# Antibody variants against a bacterial ABM domain-containing protein

The target is a bacterial ABM domain-containing protein: MIRIVKMTFKEDKVDEFLKIFNQNKNQIRNFEGVEALELLNDKDNSNIFFTYSTWKSEEHLNNYRNSALFNTVWNSTKVLFSGKAEAWSVEKVTREKGQGTRARDKGQVAKRNTSTGSV

The starting antibody Fv is: VH: EVQLVESGGGLVQPGGSLRLSCAASGFTFKYDPSNWVRQAPGKGLEWVGQIKEKGNGYTTHYAESVKGRFTISRDDSKNSLYLQMNSLKTEDTAVYYCAREVYINGESIYWGQGTTVTVSS VL: DIVMTQTPLSLSVTPGQPASISCKSSQSLKDDFNDIQLNWVLQKPGQSPQRLIYEASNRDSGVPDRFSGSGSGTDFTLKISRVEAEDVGVYYCMQSVSGWTFGQGTKLEIK

All structures and binding outcomes here come from computed predictions of the interface, not from measurement.

## CDR-H2 and CDR-L1

The first variant is H:Gly55Thr + H:Asn56Ser + L:Asp32Asn (H: and L: mark the heavy and light chains, target residues have no prefix, and each chain is numbered sequentially). At the start, H:Asn56 and the backbone of H:Gly55 hydrogen-bond to Lys6, and H:Asn56 rests against Glu86. L:Asp32 forms a salt bridge with Arg3 and contacts Ser115 through Gly117.

Predicted affinity is higher, and this variant becomes the template, the best design so far, on which further substitutions are made. H:Thr55 keeps the backbone bond, adds a side-chain bond to Lys6 and touches Ile48. H:Ser56 bonds to both Lys6 and Glu86, and H:Glu53 now pairs with Lys6. L:Asn32 loses the salt bridge but bonds to the Ala87 backbone. The richer network around Lys6 may explain the gain, although this variant cannot separate the substitutions.

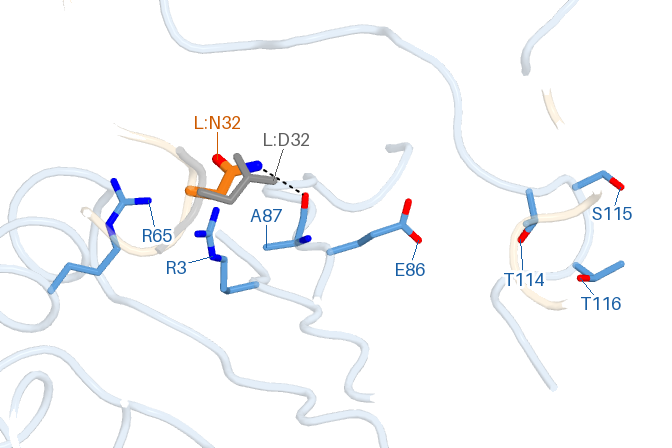
L:Asp32Asn near Arg3, Ala87 and Ser115, with the old side chain gray, the new one orange and target residues blue. Here and below, any dashes link polar atoms that lie close in one sampled model; the text follows the consensus of the predictions, so the two can differ.

## The heavy-chain loops

H:Tyr31Ile + H:Tyr103Leu + H:Asn105Lys replaces two aromatic rings and an amide. H:Tyr31 lies against Thr8 and Ser82 and bonds to Asn47, H:Tyr103 covers Ser82 through Lys84, and H:Asn105 grazes Lys10. The combination is predicted to be very harmful, and no reliable bound structure emerges. Lost ring packing or a positive charge near Lys10 could be responsible.

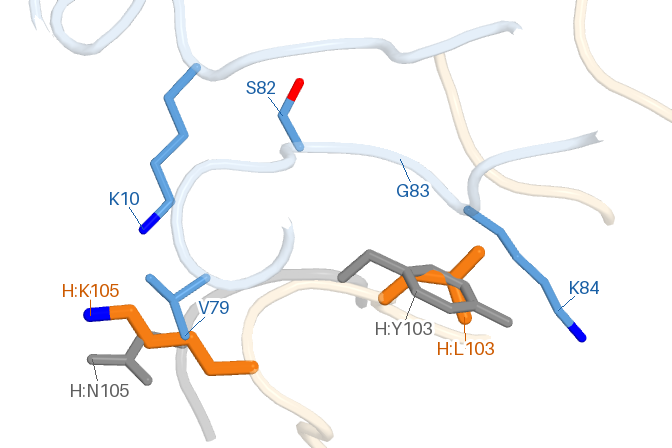
H:Tyr103Leu + H:Asn105Lys beside Lys10, Val79 and Ser82 through Lys84.

H:Ser56Asp puts a carboxylate in place of the hydroxyl linking Lys6 and Glu86. Predicted affinity is far lower. The model cannot place the antibody with confidence, but repulsion from Glu86 plausibly outweighs any attraction to Lys6.

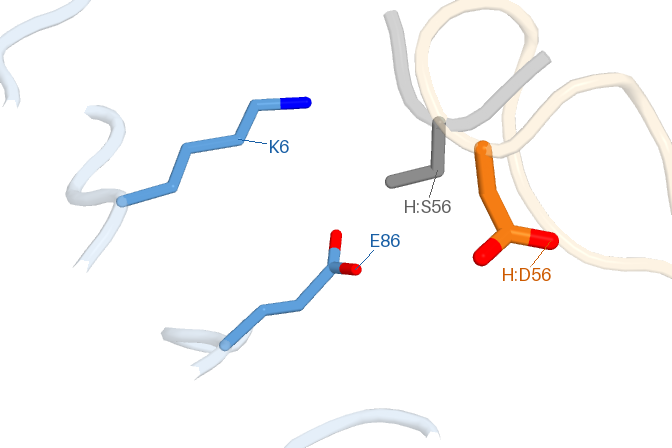
H:Ser56Asp with Lys6 and Glu86.

H:Ser56Asp + L:Asn32Ile also replaces the light-chain asparagine that contacts Arg3 and Ala87. The pair is expected to hurt badly, and its binding geometry is uncertain. Since the aspartate alone does similar damage, we learn only that isoleucine does not rescue it.

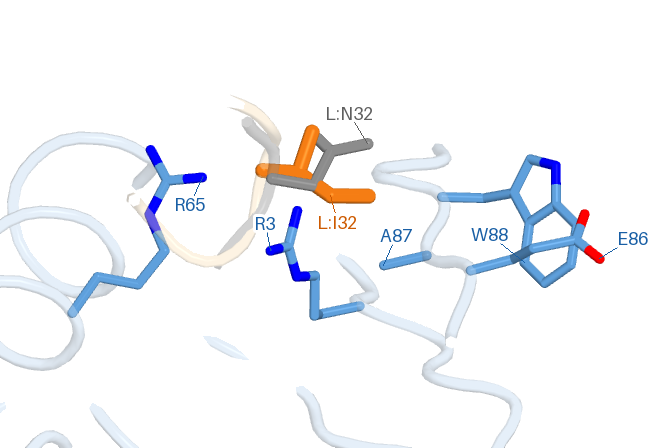
L:Asn32Ile near Arg3, Arg65 and Ala87.

H:Tyr31Asp + H:Lys52Asn + H:Ser56Gln alters the ring on Thr8 and Ser82, the lysine paired with Glu86, and the bridging serine. It is predicted to destabilize the complex greatly, leaving no dependable contacts to inspect. Changing two partners of Glu86 while removing an aromatic surface probably disturbs several supports at once.

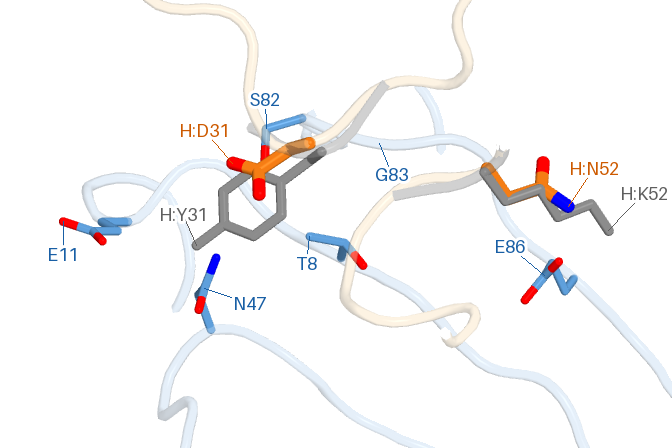
H:Tyr31Asp + H:Lys52Asn laid onto the template's pose, near Thr8, Asn47, Ser82 and Glu86.

## CDR-H3 and the other contact loops

H:Asn105Tyr enlarges a residue that only brushes Lys10. This is predicted to diminish binding. The tyrosine reaches Lys78 and Val79, and the L:Ser96 backbone gains a bond to Lys84, but the salt bridge from H:Lys52 to Glu86 disappears. New packing in one loop may come at the cost of the fit in another.

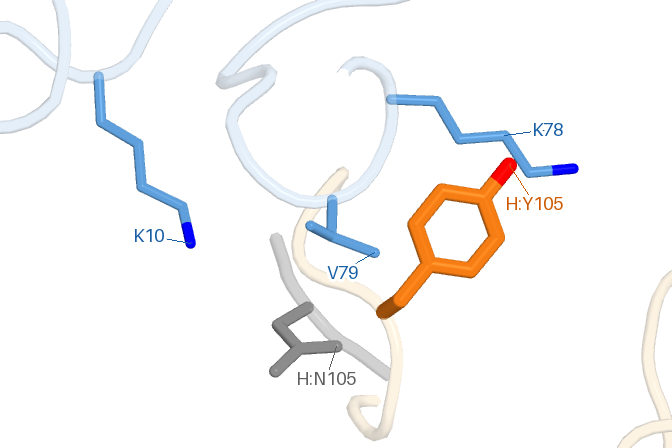
H:Asn105Tyr with Lys10, Lys78 and Val79.

H:Tyr103Phe + L:Phe33Tyr removes a hydroxyl from the ring over Ser82 through Lys84 and adds one to the ring against Val5, Trp74 and Ala85 through Ala87. Predicted affinity is much lower, with no trustworthy pose. A hydroxyl may be costly to bury in that largely nonpolar patch, though either substitution could be at fault.

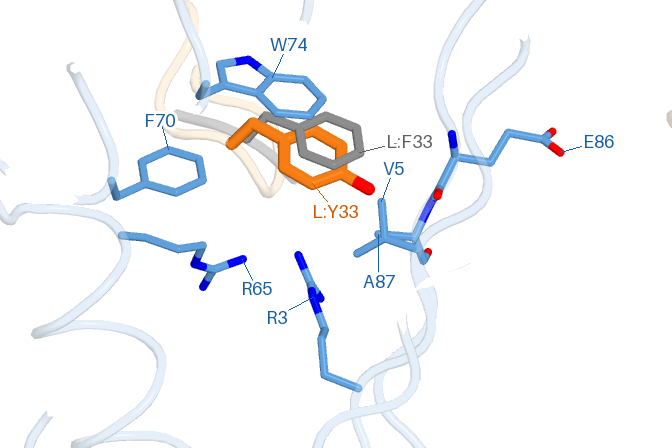
L:Phe33Tyr superimposed on the template's pose, among Val5, Phe70, Trp74 and Ala87.

H:Thr55Gly takes away the side chain touching Lys6 and Ile48, restoring the starting residue. The reversal is expected to hurt. The backbone bond survives, but H:Glu53 and H:Ser56 lose their bonds to Lys6, and H:Lys52 loses its salt bridge to Glu86. Threonine probably both supplies contacts and steadies a loop that glycine leaves flexible.

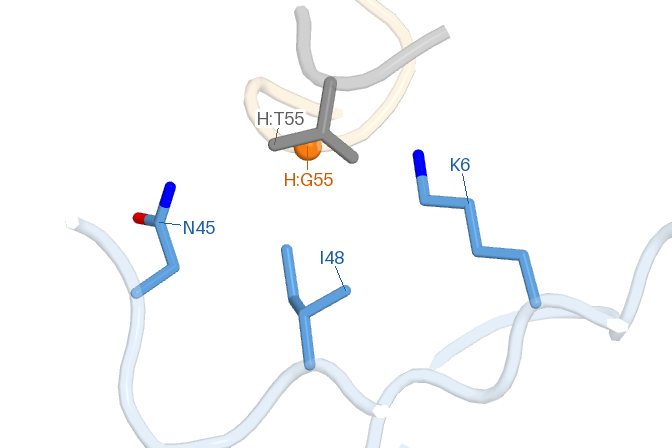
H:Thr55Gly near Lys6, Asn45 and Ile48.

H:Asn105Gln lengthens the amide side chain skimming Lys10 by one methylene. It is predicted to be very harmful, and the complex cannot be modelled reliably. The asparagine's faint contact does not explain so large an effect.

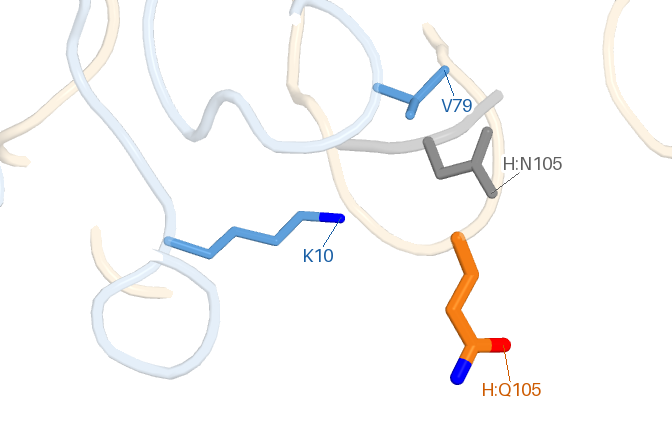
H:Asn105Gln placed on the template's pose, beside Lys10 and Val79.

## CDR-L1 and the surface around Trp74

L:Phe33Met exchanges the ring on Val5 and Trp74 for a flexible nonpolar chain. This is predicted to diminish binding sharply. No convincing pose results, but the outcome suggests that hydrophobicity alone is insufficient and that the flat, rigid shape matters.

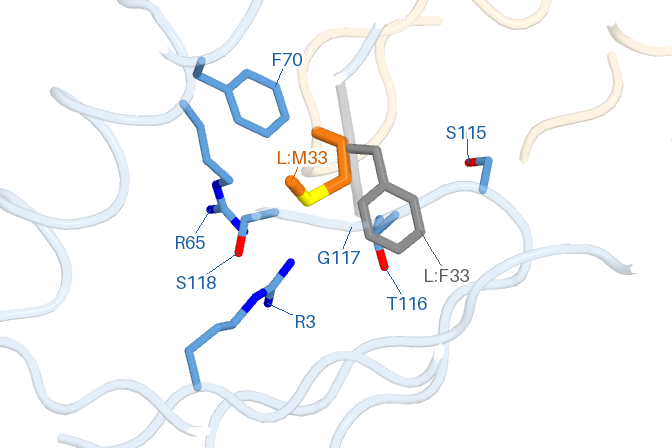
L:Phe33Met with Arg3, Arg65, Phe70 and Ser115 through Ser118.

In L:Asn34Ser + L:Ser96Ile, the outgoing asparagine bonds to Asn66 and the Arg65 backbone, while the outgoing serine hardly reaches Lys84. The variant is predicted to destabilize the complex severely, and its contacts are unresolved. Serine may be too short to keep those bonds, or isoleucine may crowd its surroundings.

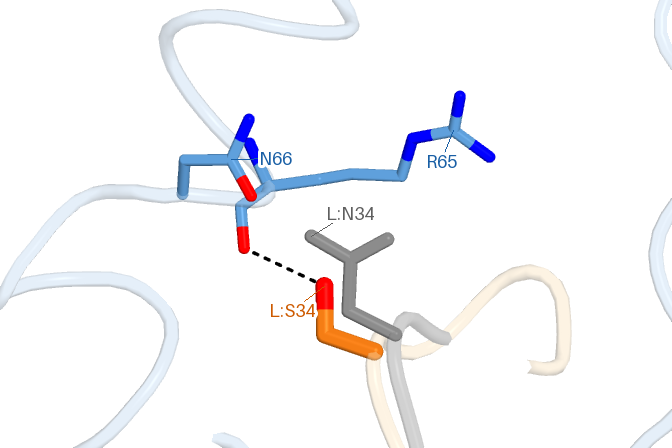
L:Asn34Ser beside Arg65 and Asn66.

H:Ile104Gln + H:Asn105Asp + L:Phe33Gln changes two residues at the fringe of Lys10 along with the ring against Trp74. Predicted affinity is far lower, without a well-defined binding mode. A polar amide in the nonpolar patch is a reasonable suspect, but its effect is not isolated.

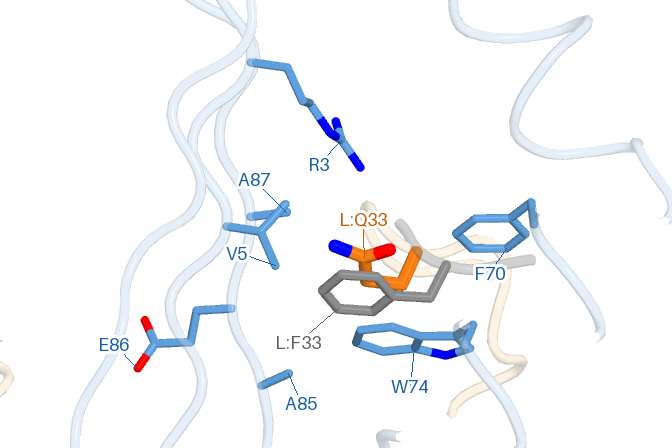
L:Phe33Gln among Val5, Phe70, Trp74 and Ala85.

## The heavy chain facing Glu86

H:Ser56Gly removes the hydroxyl that bonds to Lys6 and Glu86. It is predicted to be harmful, though less so than aspartate. Glycine retains only a glancing contact with Lys6. Losing the bridge seems to cost less than placing a negative charge beside Glu86.

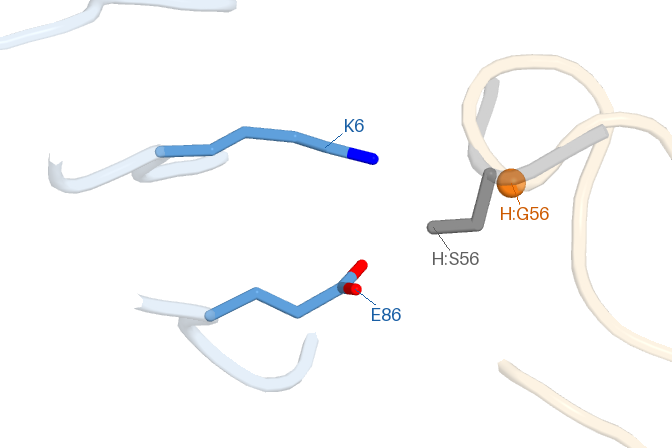
H:Ser56Gly with Lys6 and Glu86.

H:Pro33Trp puts a large aromatic residue where proline makes no lasting target contact. It is predicted to boost binding greatly and is carried into the template. Tryptophan lies against Lys84 and Glu86, H:Glu101 gains a salt bridge to Lys84, and H:Tyr103 reaches Phe81, while L:Asn32 loses its bond to Ala87. The indole likely fills unused space, since even charged residues offer carbon chains for a ring to rest on.

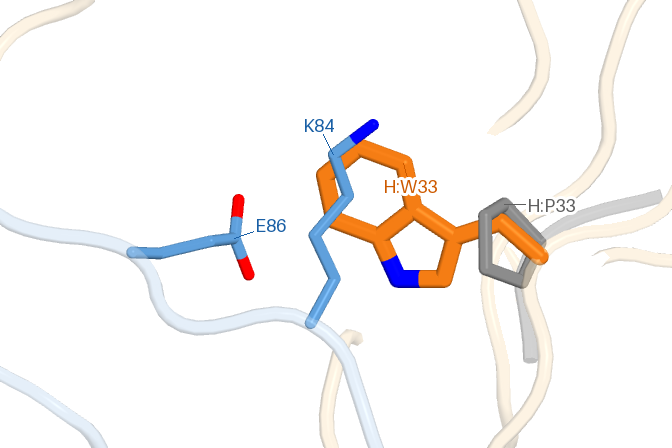
H:Pro33Trp with Lys84 and Glu86.

## The charged residues Arg3 and Lys6

L:Asn32Asp + L:Ala56Val restores the starting aspartate and alters CDR-L2. In the current template, L:Asn32 contacts Thr116 and Gly117, and L:Ala56 has no consistent target partner. The pair is predicted to stabilize the complex and becomes the template. L:Asp32 forms a salt bridge with Arg3, touches Ala87 and makes backbone bonds to Arg3, Arg65 and Gly117. L:Val56 still lacks a partner, so charge pairing is the likelier cause, although an indirect effect of valine remains possible.

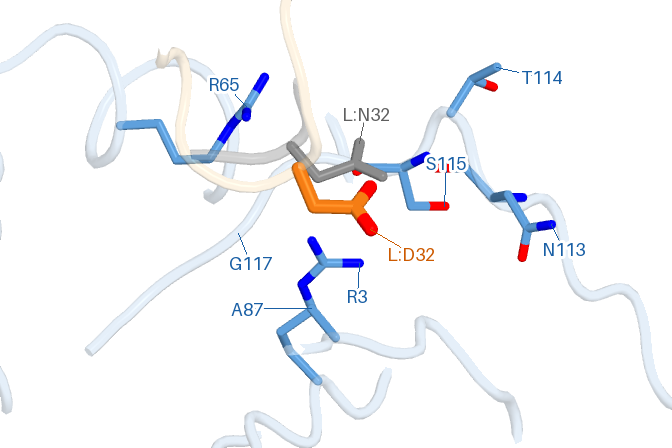
L:Asn32Asp near Arg3, Arg65, Ala87 and Gly117.

H:Glu53Asp + H:Asn105Asp + H:Glu107Asn shortens a glutamate that pairs with Lys6 but sits near Glu86, and changes two residues now without steady target contact. The combination is predicted to be harmless but no help, so the template stays. None of the new residues engages the target consistently. Losing the attraction to Lys6 may be offset by relief of the repulsion from Glu86.

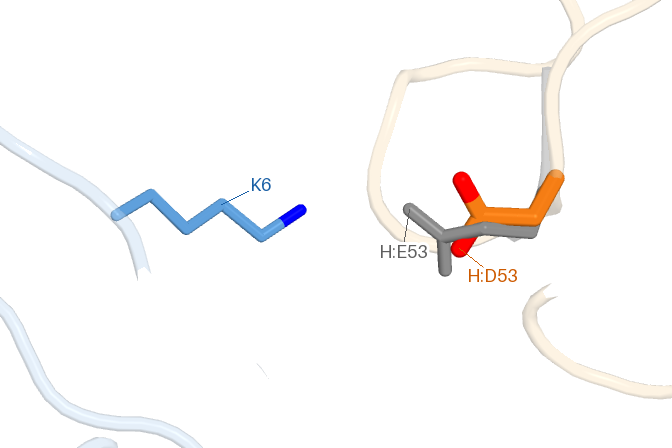
H:Glu53Asp with Lys6.

## The whole interface

The best design differs from the start by H:Pro33Trp + H:Gly55Thr + H:Asn56Ser + L:Ala56Val, and its predicted affinity is far higher.

Its sequence is: VH: EVQLVESGGGLVQPGGSLRLSCAASGFTFKYDWSNWVRQAPGKGLEWVGQIKEKTSGYTTHYAESVKGRFTISRDDSKNSLYLQMNSLKTEDTAVYYCAREVYINGESIYWGQGTTVTVSS VL: DIVMTQTPLSLSVTPGQPASISCKSSQSLKDDFNDIQLNWVLQKPGQSPQRLIYEVSNRDSGVPDRFSGSGSGTDFTLKISRVEAEDVGVYYCMQSVSGWTFGQGTKLEIK

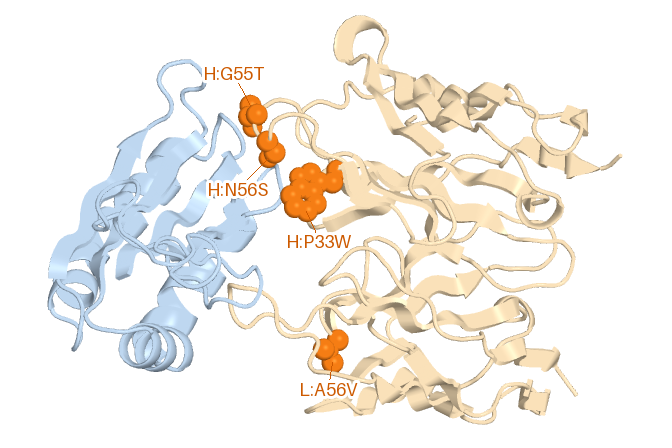
The final complex, with the target pale blue, the binder pale orange and side chains that differ from the start as orange spheres.

On the heavy chain, the predictions favor small hydroxyl residues near Lys6: H:Thr55, which also meets Ile48, and H:Ser56, which bridges to Glu86. They favor the broad ring of H:Trp33 against Lys84 and Glu86, whose charges are matched by H:Glu101 and H:Lys52. H:Tyr31 and H:Tyr103 cover the region around Ser82 and seem worth keeping, though neither is tested alone.

On the light chain, the preferred model has L:Phe33 on the Val5 and Trp74 patch, the amide of L:Asn34 at Arg65 and Asn66, and acidic side chains facing Arg3 (L:Asp32) and Lys78 (L:Asp35 and L:Glu55).

The predictions argue against glycine at H:55 or H:56, aspartate at H:56, replacing L:Phe33, and enlarging H:Asn105, even though that residue scarcely meets the target.